# Refining a minibinder against a flavin reductase

The target is a flavin reductase from Sphingomonadales, or possibly one domain of it. Enzymes of this family reduce flavin cofactors, typically using NADH or NADPH.

Target sequence: MAESPDLTADPADVSVGFRGAMRRLASGVAIVVARGDDAPVGMAATSITSLTMDPPAVLVCVNQSAGIHPSLSPGCPISVNILSRHQREVSAAFGGAVARERRFEVGQWAVDQHDLPMLDDAQANLACTIDSMTPFGTHSIVVARVEAVRLSESVEPLIYQDGAYL

The binder is a helical miniprotein of 66 residues.

Starting binder sequence: EITLAQFEDFLVFQSTDLTAEEFQELREVFEEGGADAVLEALRERGDERLYRNLLEWLEDFEELNR

This is the structural model for those sequences.
């Protein structure tokens, strides 16, 4: 080994390097939906992660500036809708390309017994209840218990990597 | 046209790439001069990835709002 590059610990260099590191990590895209004051609210997120199987739970990191953030608290129901490859337009809509009041017009949404929209043709739909929220920096760590699941028959997820959809 | 709330949601989607200061700076640029001003600011700071993301998002805006 001609060289063994050292890890950088300079805070300014770490920040630049971290951005580059995370841009290399491919992720799926999900729409997180909650109850708003007058209507459902949603956001597009690439931060959804399987947390544990015991109980089945997911974790999502939500920017404290997000329009959905005030609607999230422990005990609230949410749905998590993992997008299919053909649903890039849904991701764009919930990422701000469509006005908030028109976003559920993009894609086909059913309303289930929990009164939350669930996206048809998604890779998966998770019906969840928020277990805990912990602020950290600019975000809140939202842990949610998964109470029901619907799966697509085919596995063709929407993937986001390095600022692009694949 | 594109509202501040819509642009903020774009920034939220990108926010794993942004510091709080960068988020606030880009929001202020948008408030002063809209998406064109943001594109110019991103070009000047050399953030080619976010510049491309904003261009693609603007194309999505045009397509989804016709």
């Amino acid at each position: 080994m001609a060289e063994s590059p050292d890890l950088t610990a300079d805070p300014a260099d770490v920040s630049v390097g971290f951005r580059g590191a995370m841009r290399r990590l491919a992720s799926g895209v999900a729409i997180v939906v909650a109850r708003g004051d007058d209507a459902p609210v949603g956001m597009a997120a690439t931060s959804i992660t399987s947390l544990t199987m015991d109980p089945p739970a997911v974790l999502v990191c939500v920017n404290q500036s997000a329009g959905i953030h005030p609607s999230l608290s422990p005990g609230c129901p949410i749905s998590v809708n993992i997008l299919s490859r053909h649903q890039r337009e849904v991701s764009a809509a919930f990422g701000g390309a469509v006005a908030r009041e028109r976003r559920f017009e993009v894609g086909q949404w059913a309303v289930d017994q929990h009164d939350l929209p669930m996206l048809d043709d998604a890779q998966a739909n998770l019906a969840c209840t928020i277990d805990s929220m912990t602020p950290f920096g600019t975000h809140s760590i939202v842990v949610a218990r998964v109470e029901a699941v619907r799966l697509s028959e085919s596995v063709e997820p929407l993937i986001y990597q390095d600022g692009a959809y694949l | 046209e594109i509202t501040l709330a819509q642009f903020e949601d774009f920034l939220v989607f990108q926010s794993t790439d942004l510091t709080a200061e960068e988020f606030q700076e880009l929001r202020e640029v948008f408030e002063e001069g809209g998406a064109d001003a943001v594109l110019e600011a991103l070009r000047e700071r050399g953030d080619e990835r976010l510049y491309r993301n904003l261009l693609e998002w603007l194309e999505d805006f045009e397509e989804l709002n016709r």

The site on the target includes a recess lined by Ala44, Thr46 and Tyr160, with a loop running from Gly95 to Ala99 beside it. Around these lie Arg19 and Arg23, a polar patch at Asn63 and His139, and the charged side chains of Arg88, Glu89, Arg100 and Arg103. The binder meets this surface mainly with its first and fourth helices.

Every structure and binding effect described here is inferred by computation, and none has been observed in an experiment. Each mutant is built from the best design so far and compared with it.

## The first helix and its surroundings

The first mutant has methionine in place of Gln6, in the binder's first helix, and the substitution is expected to help. Glutamine hydrogen bonds to the backbone of the target's Gly96 and rests against that residue, Val98 and Ala99. Methionine gives up the Gly96 contacts but stays against Val98 and Ala99. A flexible, nonpolar side chain probably suits those two hydrophobic neighbours well enough to outweigh the lost hydrogen bond. This mutant becomes the best design so far, and Met6 is carried forward.

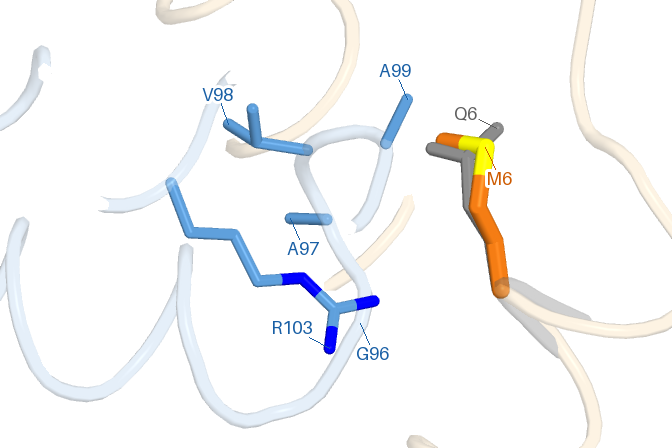
Methionine in place of Gln6 beside the target's Gly96 to Ala99 and Arg103, with the old side chain gray, the new one orange and target residues blue. Throughout, dashed lines are the polar contacts of just the one model drawn; the text counts only contacts that most of the models share.

Isoleucine in place of Phe13, further along the same helix, is expected to hurt. The phenylalanine ring reaches the target's Ala44, Thr46 and Tyr160, whereas isoleucine lies only against Gly95. A salt bridge appears between the binder's Asp47 and the target's Arg23, but does not make up the difference. Both side chains are hydrophobic, so the likely issue is shape: a short, branched residue cannot fill the recess as a ring does. Phe13 stays.

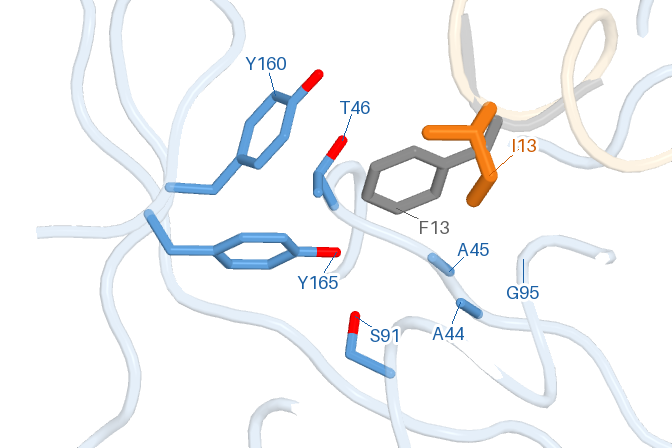
Isoleucine in place of Phe13, with target residues including Ala44, Thr46, Gly95 and Tyr160.

The next mutant combines methionine in place of Asp9, proline in place of Glu22, histidine in place of Phe61 and glutamine in place of Asn65. Together they are expected to hurt badly. In the best design so far, Asp9 pairs with the target's Arg100 and Arg103, and Glu22, in the second helix, with its Arg19. In the fourth helix, Phe61 grazes the target's Ala97, while Asn65 hydrogen bonds to the Ala97 backbone and to Arg102. The mutant cannot be placed reliably on the target, so its contacts are unknown. Removing salt bridges and putting proline in a helix are both plausible causes, but this mutant cannot separate them, and it is dropped.

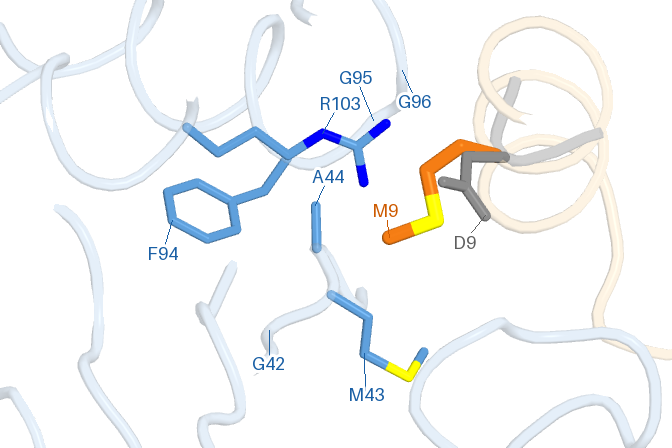
Methionine in place of Asp9, with the mutant overlaid on the earlier design's pose near the target's Ala44, Gly95, Gly96 and Arg103.

With aspartate in place of Ala5, near the start of the first helix, little change is expected. Alanine only brushes the target's Arg100, while aspartate lies against it and forms a salt bridge. An exposed ion pair often gains little, because both partners are already well served by water, and that may be the case here. Ala5 is retained.

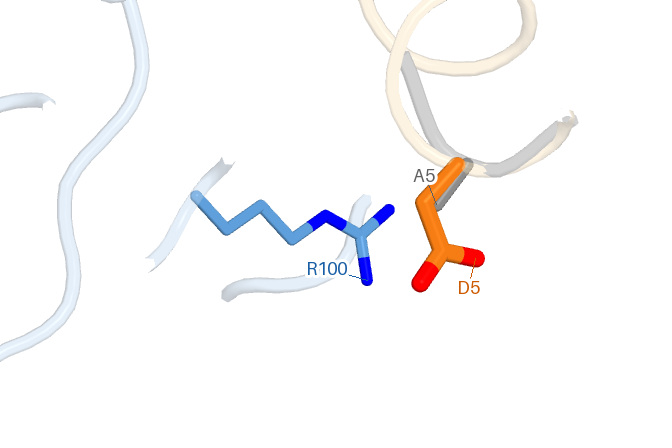
Aspartate in place of Ala5, next to the target's Arg100.

## Charges along the fourth helix

Alanine in place of Arg49 is expected to make no real difference. The arginine forms a salt bridge with the target's Asp162, but also presses against its Arg23, bringing two positive charges together. Alanine removes both the attraction and the repulsion, keeping only a faint contact with Arg23. Elsewhere, the binder's Phe61 and Leu64 settle against the target's Ala97 and Ala92, respectively. The gains and losses may simply cancel, and the best design so far is unchanged.

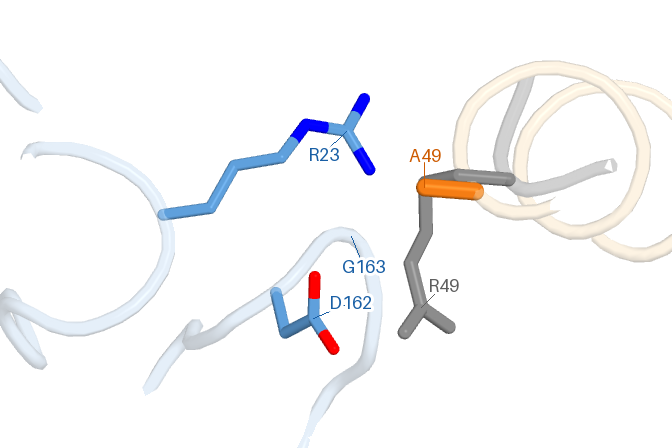
Alanine in place of Arg49, with the target's Arg23, Asp162 and Gly163.

For arginine in place of Glu63, the expected effect is likewise neutral. Glutamate has no lasting contact with the target. Arginine reaches the target's Glu89 and forms a salt bridge, but also approaches the positive Arg88. Where opposite charges sit side by side, a long charged residue can easily meet both, which may explain the lack of gain. This mutant is not adopted.

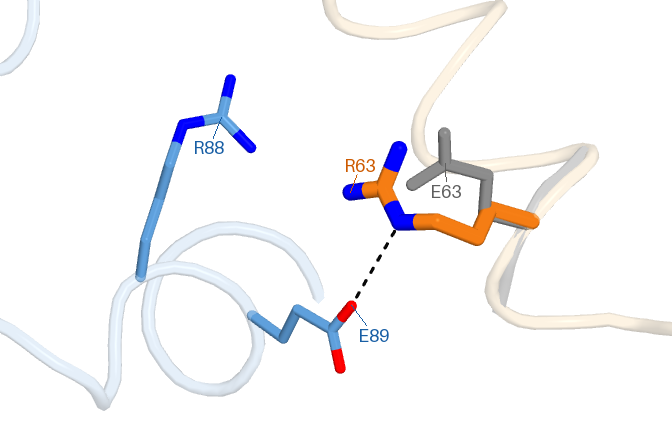
Arginine in place of Glu63, beside the target's Arg88 and Glu89.

## The first helix near Arg100 and Arg103

Leucine in place of Ala5 is expected to hurt a great deal. It makes fuller contact with the target's Arg100 than alanine does, but the binder shifts on the target, and the binder's Ser15 loses its hydrogen bond to the target's Asn63. Since aspartate is tolerated here, the position can take more than a methyl group. A bulky hydrophobic residue beside the arginine may favor a different seating of the helix, at the expense of contacts further along. The substitution is discarded.

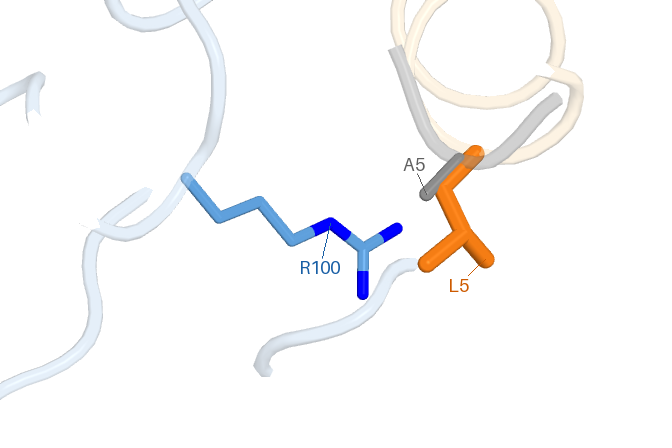
Leucine in place of Ala5, next to the target's Arg100.

Another mutant joins leucine in place of Ala5 with methionine in place of Phe13, valine in place of Ala20 and aspartate in place of Glu22. The set is expected to hurt severely. Leu5 again lies against the target's Arg100, and Met13 keeps contact with its Ala44 but loses Thr46 and Tyr160. In the second helix, Val20 only skims the target's Thr138, as alanine does, and Asp22 preserves the salt bridge to Arg19. Leu5 alone already carries a large predicted penalty, so the cost of the other substitutions cannot be read from this result. None is kept.

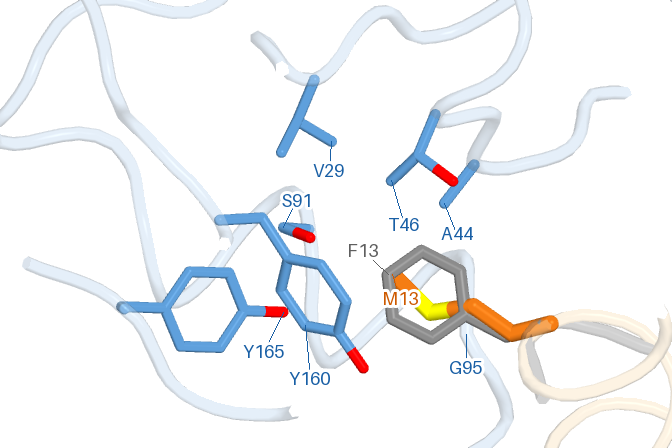
Methionine in place of Phe13, with target residues including Val29, Ala44, Thr46 and Tyr160.

On its own, methionine in place of Asp9 is expected to hurt greatly. It removes the carboxylate that pairs with the target's Arg100 and Arg103, and no dependable pose emerges. This suggests that the aspartate anchors the first helix. Its loss would also be enough to account for the earlier mutant containing Met9, though that does not clear the accompanying substitutions. Asp9 remains.

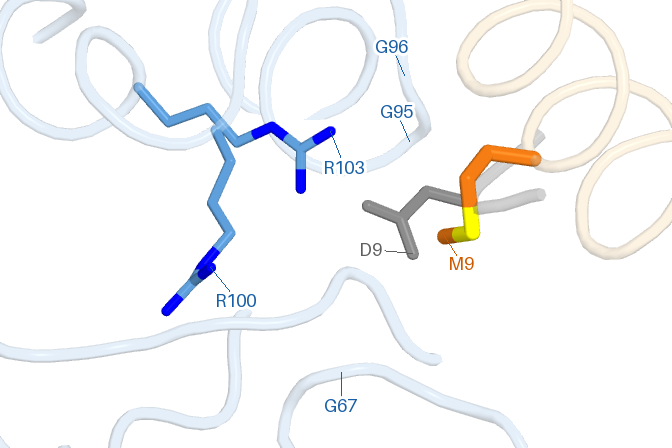
Methionine in place of Asp9, with the target's Gly67, Gly95, Gly96, Arg100 and Arg103.

## The end of the first helix and its neighbours

Tyrosine in place of Asp17 is expected to leave binding about the same. Aspartate forms a salt bridge with the target's Arg23. Tyrosine gives that up, but keeps the backbone hydrogen bond to Arg19, still lies against both arginines and extends to the target's Met22. The binder's Gln14 also gains a hydrogen bond to the target's Tyr160. This looks like an even trade of a charge pair for a broader contact, and the best design so far stands.

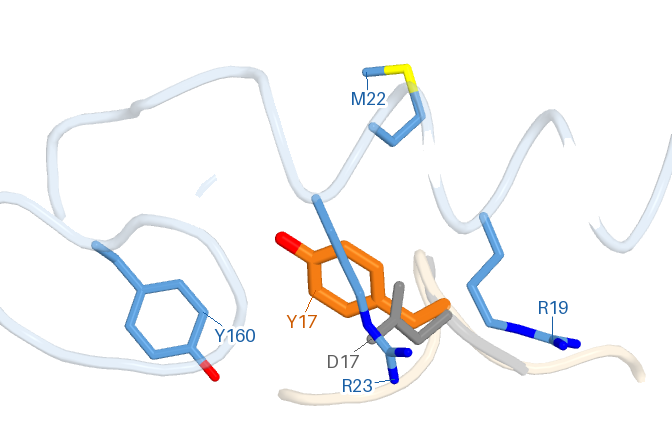
Tyrosine in place of Asp17, with the target's Arg19, Met22, Arg23 and Tyr160.

No appreciable change is expected from isoleucine in place of Gln14. Either side chain makes only glancing contact with the target's Tyr160, so added hydrophobicity probably has little to work with. Contacts gained elsewhere, including a hydrogen bond from the binder's Asn53 to Tyr160, bring no overall predicted benefit. Gln14 is kept.

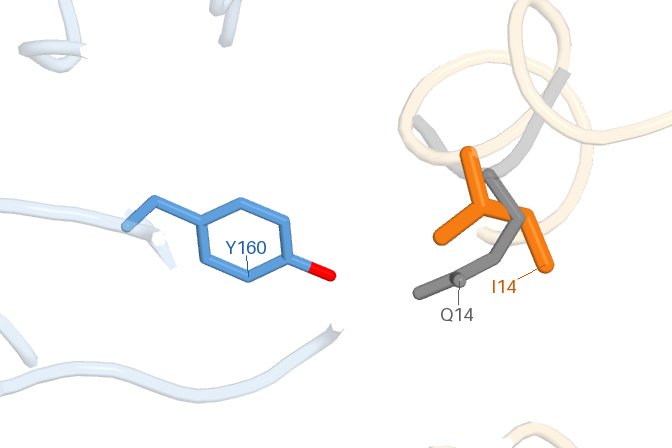
Isoleucine in place of Gln14, beside the target's Tyr160.

The next mutant brings together aspartate in place of Ser15, tyrosine in place of Asp17, alanine in place of Arg49 and arginine in place of Glu63. This combination is expected to help. Asp15 keeps serine's hydrogen bonds to the target's Asn63 and His139, now with a charged acceptor. Tyr17 lies against the target's Met22, Arg23, Asp162 and Gly163, and hydrogen bonds to the Gly163 backbone. Ala49 rests on Arg23 without repelling it, while Arg63 again pairs with the target's Glu89 near Arg88. The binder's Phe13 also gains contact with the target's Ala45 and Gly95, and Gln14 bonds to Tyr160, although Phe23 and Leu64 each lose some packing.

Tyr17, Ala49 and Arg63 are each neutral alone, and Asp15 is untested alone, so no single substitution earns the credit. One possibility is that shortening Arg49 frees room near the target's Asp162 for the tyrosine ring. All four are carried forward in the new best design so far.

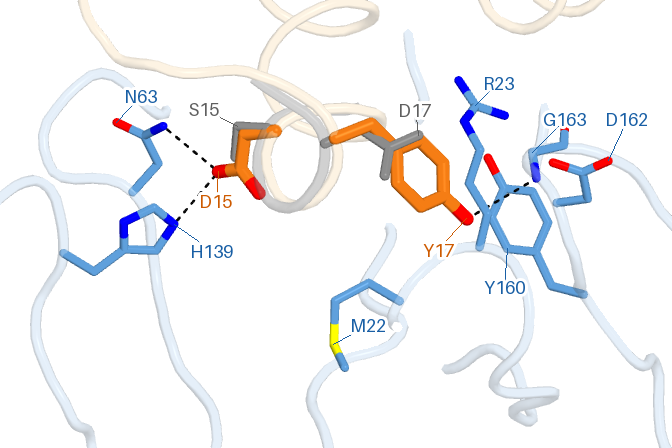
Tyrosine in place of Asp17 and aspartate in place of Ser15, with target residues including Met22, Arg23, Asn63, His139, Asp162 and Gly163.

## Across the interface

Asparagine in place of Asp9, serine in place of Thr19, isoleucine in place of Glu22 and glutamine in place of Leu64 are together expected to hurt badly. Asn9 lies against the target's Gly95 and Gly96, without the salt bridges to Arg100 and Arg103. Ile22 loses the salt bridge to the target's Arg19, and Ser19, in a loop, loses threonine's faint contacts. Gln64 gains a hydrogen bond to the backbone of the target's Glu89 but leaves Ala92. The binder's Asp15 and Tyr17 also lose hydrogen bonds. The outcome fits a need for negative charge at position 9, though any of the substitutions may contribute, and all are set aside.

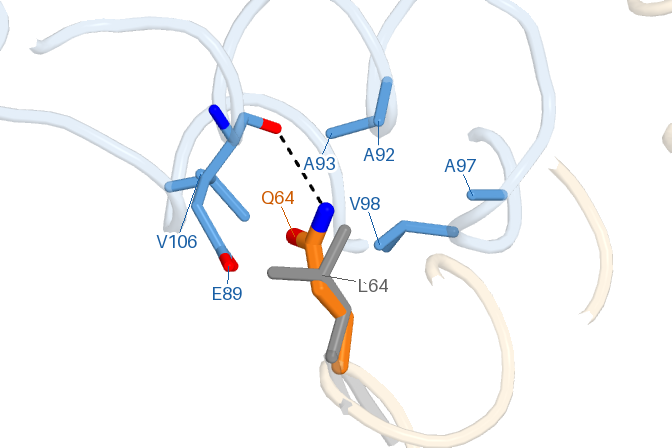
Glutamine in place of Leu64, with target residues including Glu89, Ala92, Ala93 and Val98.

A mutant with glutamine in place of Phe13, tyrosine in place of Phe23, isoleucine in place of Leu50 and tryptophan in place of Phe61 is expected to hurt heavily. Gln13 touches only the target's Gly95, abandoning Val29, Ala44, Ala45, Thr46 and Tyr160. Tyr23 and Ile50 remain marginal to the interface, and Trp61 sits on the target's Ala97 as phenylalanine does. The binder's Gln14 and Tyr17 lose their hydrogen bonds to the target's Tyr160 and Gly163, respectively. The vacated recess is the likeliest cause, in line with the isoleucine mutant at position 13, but glutamine is not tested alone. The best design so far is retained.

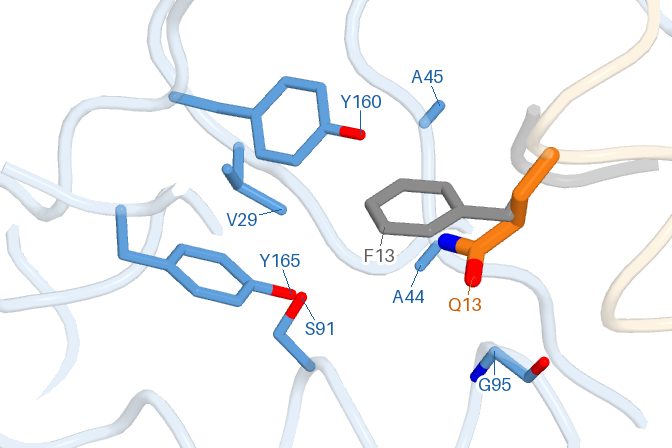
Glutamine in place of Phe13, with target residues including Val29, Ala44, Ala45, Gly95 and Tyr160.

Aspartate in place of Ala5, now in the design carrying Asp15 and Tyr17, is expected to have little effect. It again turns a light touch on the target's Arg100 into a salt bridge. The binder's Asp9 already engages that arginine, so another acid may be redundant. Ala5 stays.

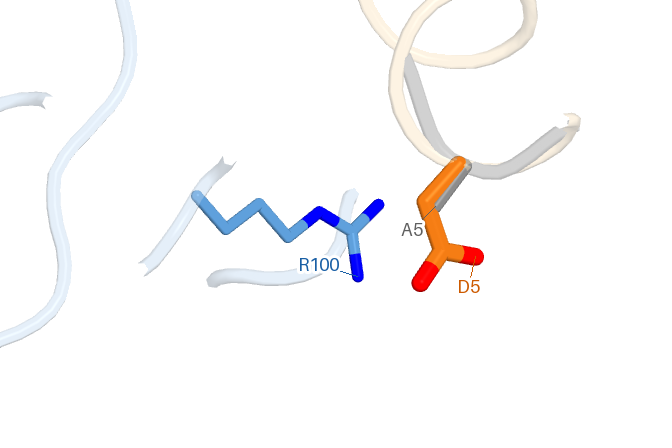
Aspartate in place of Ala5, shown with the target's Arg100.

Combining aspartate in place of Ala5, valine in place of Met6, threonine in place of Val12 and tryptophan in place of Tyr17 is expected to hurt considerably. Asp5 pairs with the target's Arg100, but the short Val6 no longer reaches Val98 and only grazes Ala99 and nearby residues. Thr12 keeps valine's contacts with the target's Asn63 and Ala66 and adds Ser65. Trp17 lies against the target's Phe18 and Met22, losing tyrosine's hydrogen bonds and its contacts with Arg23, Asp162 and Gly163. The backbone hydrogen bond between the binder's Phe10 and the target's Gly95 disappears, as do the hydrogen bonds of Asp15. The first helix seems to loosen along its length. Asp5 is neutral alone, but the blame cannot be divided further, and the mutant is not kept.

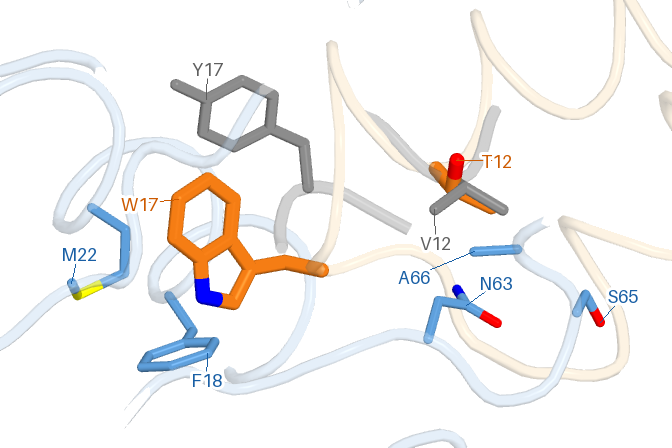
Tryptophan in place of Tyr17 and threonine in place of Val12, with the earlier binder overlaid on the new pose near the target's Phe18, Met22, Asn63, Ser65 and Ala66.

## The resulting design

The best design overall differs from the start by Met6, Asp15, Tyr17, Ala49 and Arg63. It is predicted to bind better than the starting design, and its interface is modelled with confidence.

Final binder sequence: EITLAMFEDFLVFQDTYLTAEEFQELREVFEEGGADAVLEALRERGDEALYRNLLEWLEDFERLNR

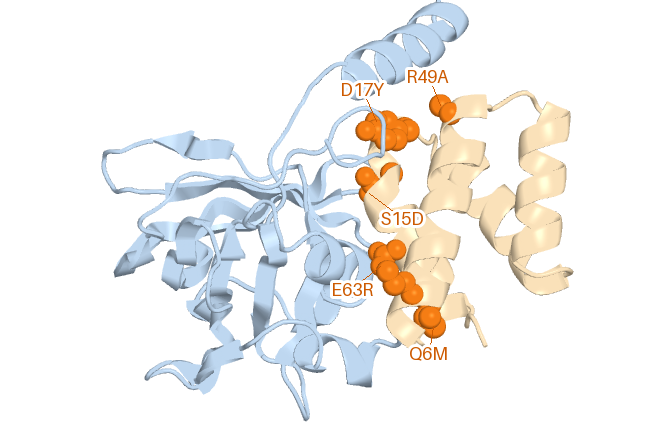
The whole final complex, with the target pale blue, the binder pale orange and the side chains that differ from the start as orange spheres.

## What this target wants from a binder

The predictions favor a first helix held by an acid at position 9, facing the target's Arg100 and Arg103, and by phenylalanine at 13, filling the recess at Ala44, Thr46 and Tyr160. They also favor a long, nonpolar side chain at 6, against the target's Val98 and Ala99. Aspartate at 15, tyrosine at 17, alanine at 49 and arginine at 63 are favored as a set.

In the modelled fourth helix, Trp57, Phe61 and Leu64 cover the target's surface from Ala92 to Val98, Asp60 pairs with its Arg88, and Asn53 and Asn65 supply hydrogen bonds. None of these is tested alone, so their individual importance is uncertain.

The predictions argue against removing the charge at 9, replacing the ring at 13 or putting a bulky hydrophobic residue such as leucine at 5. An extra salt bridge at the rim, whether from position 5 or 63, is expected to bring little by itself.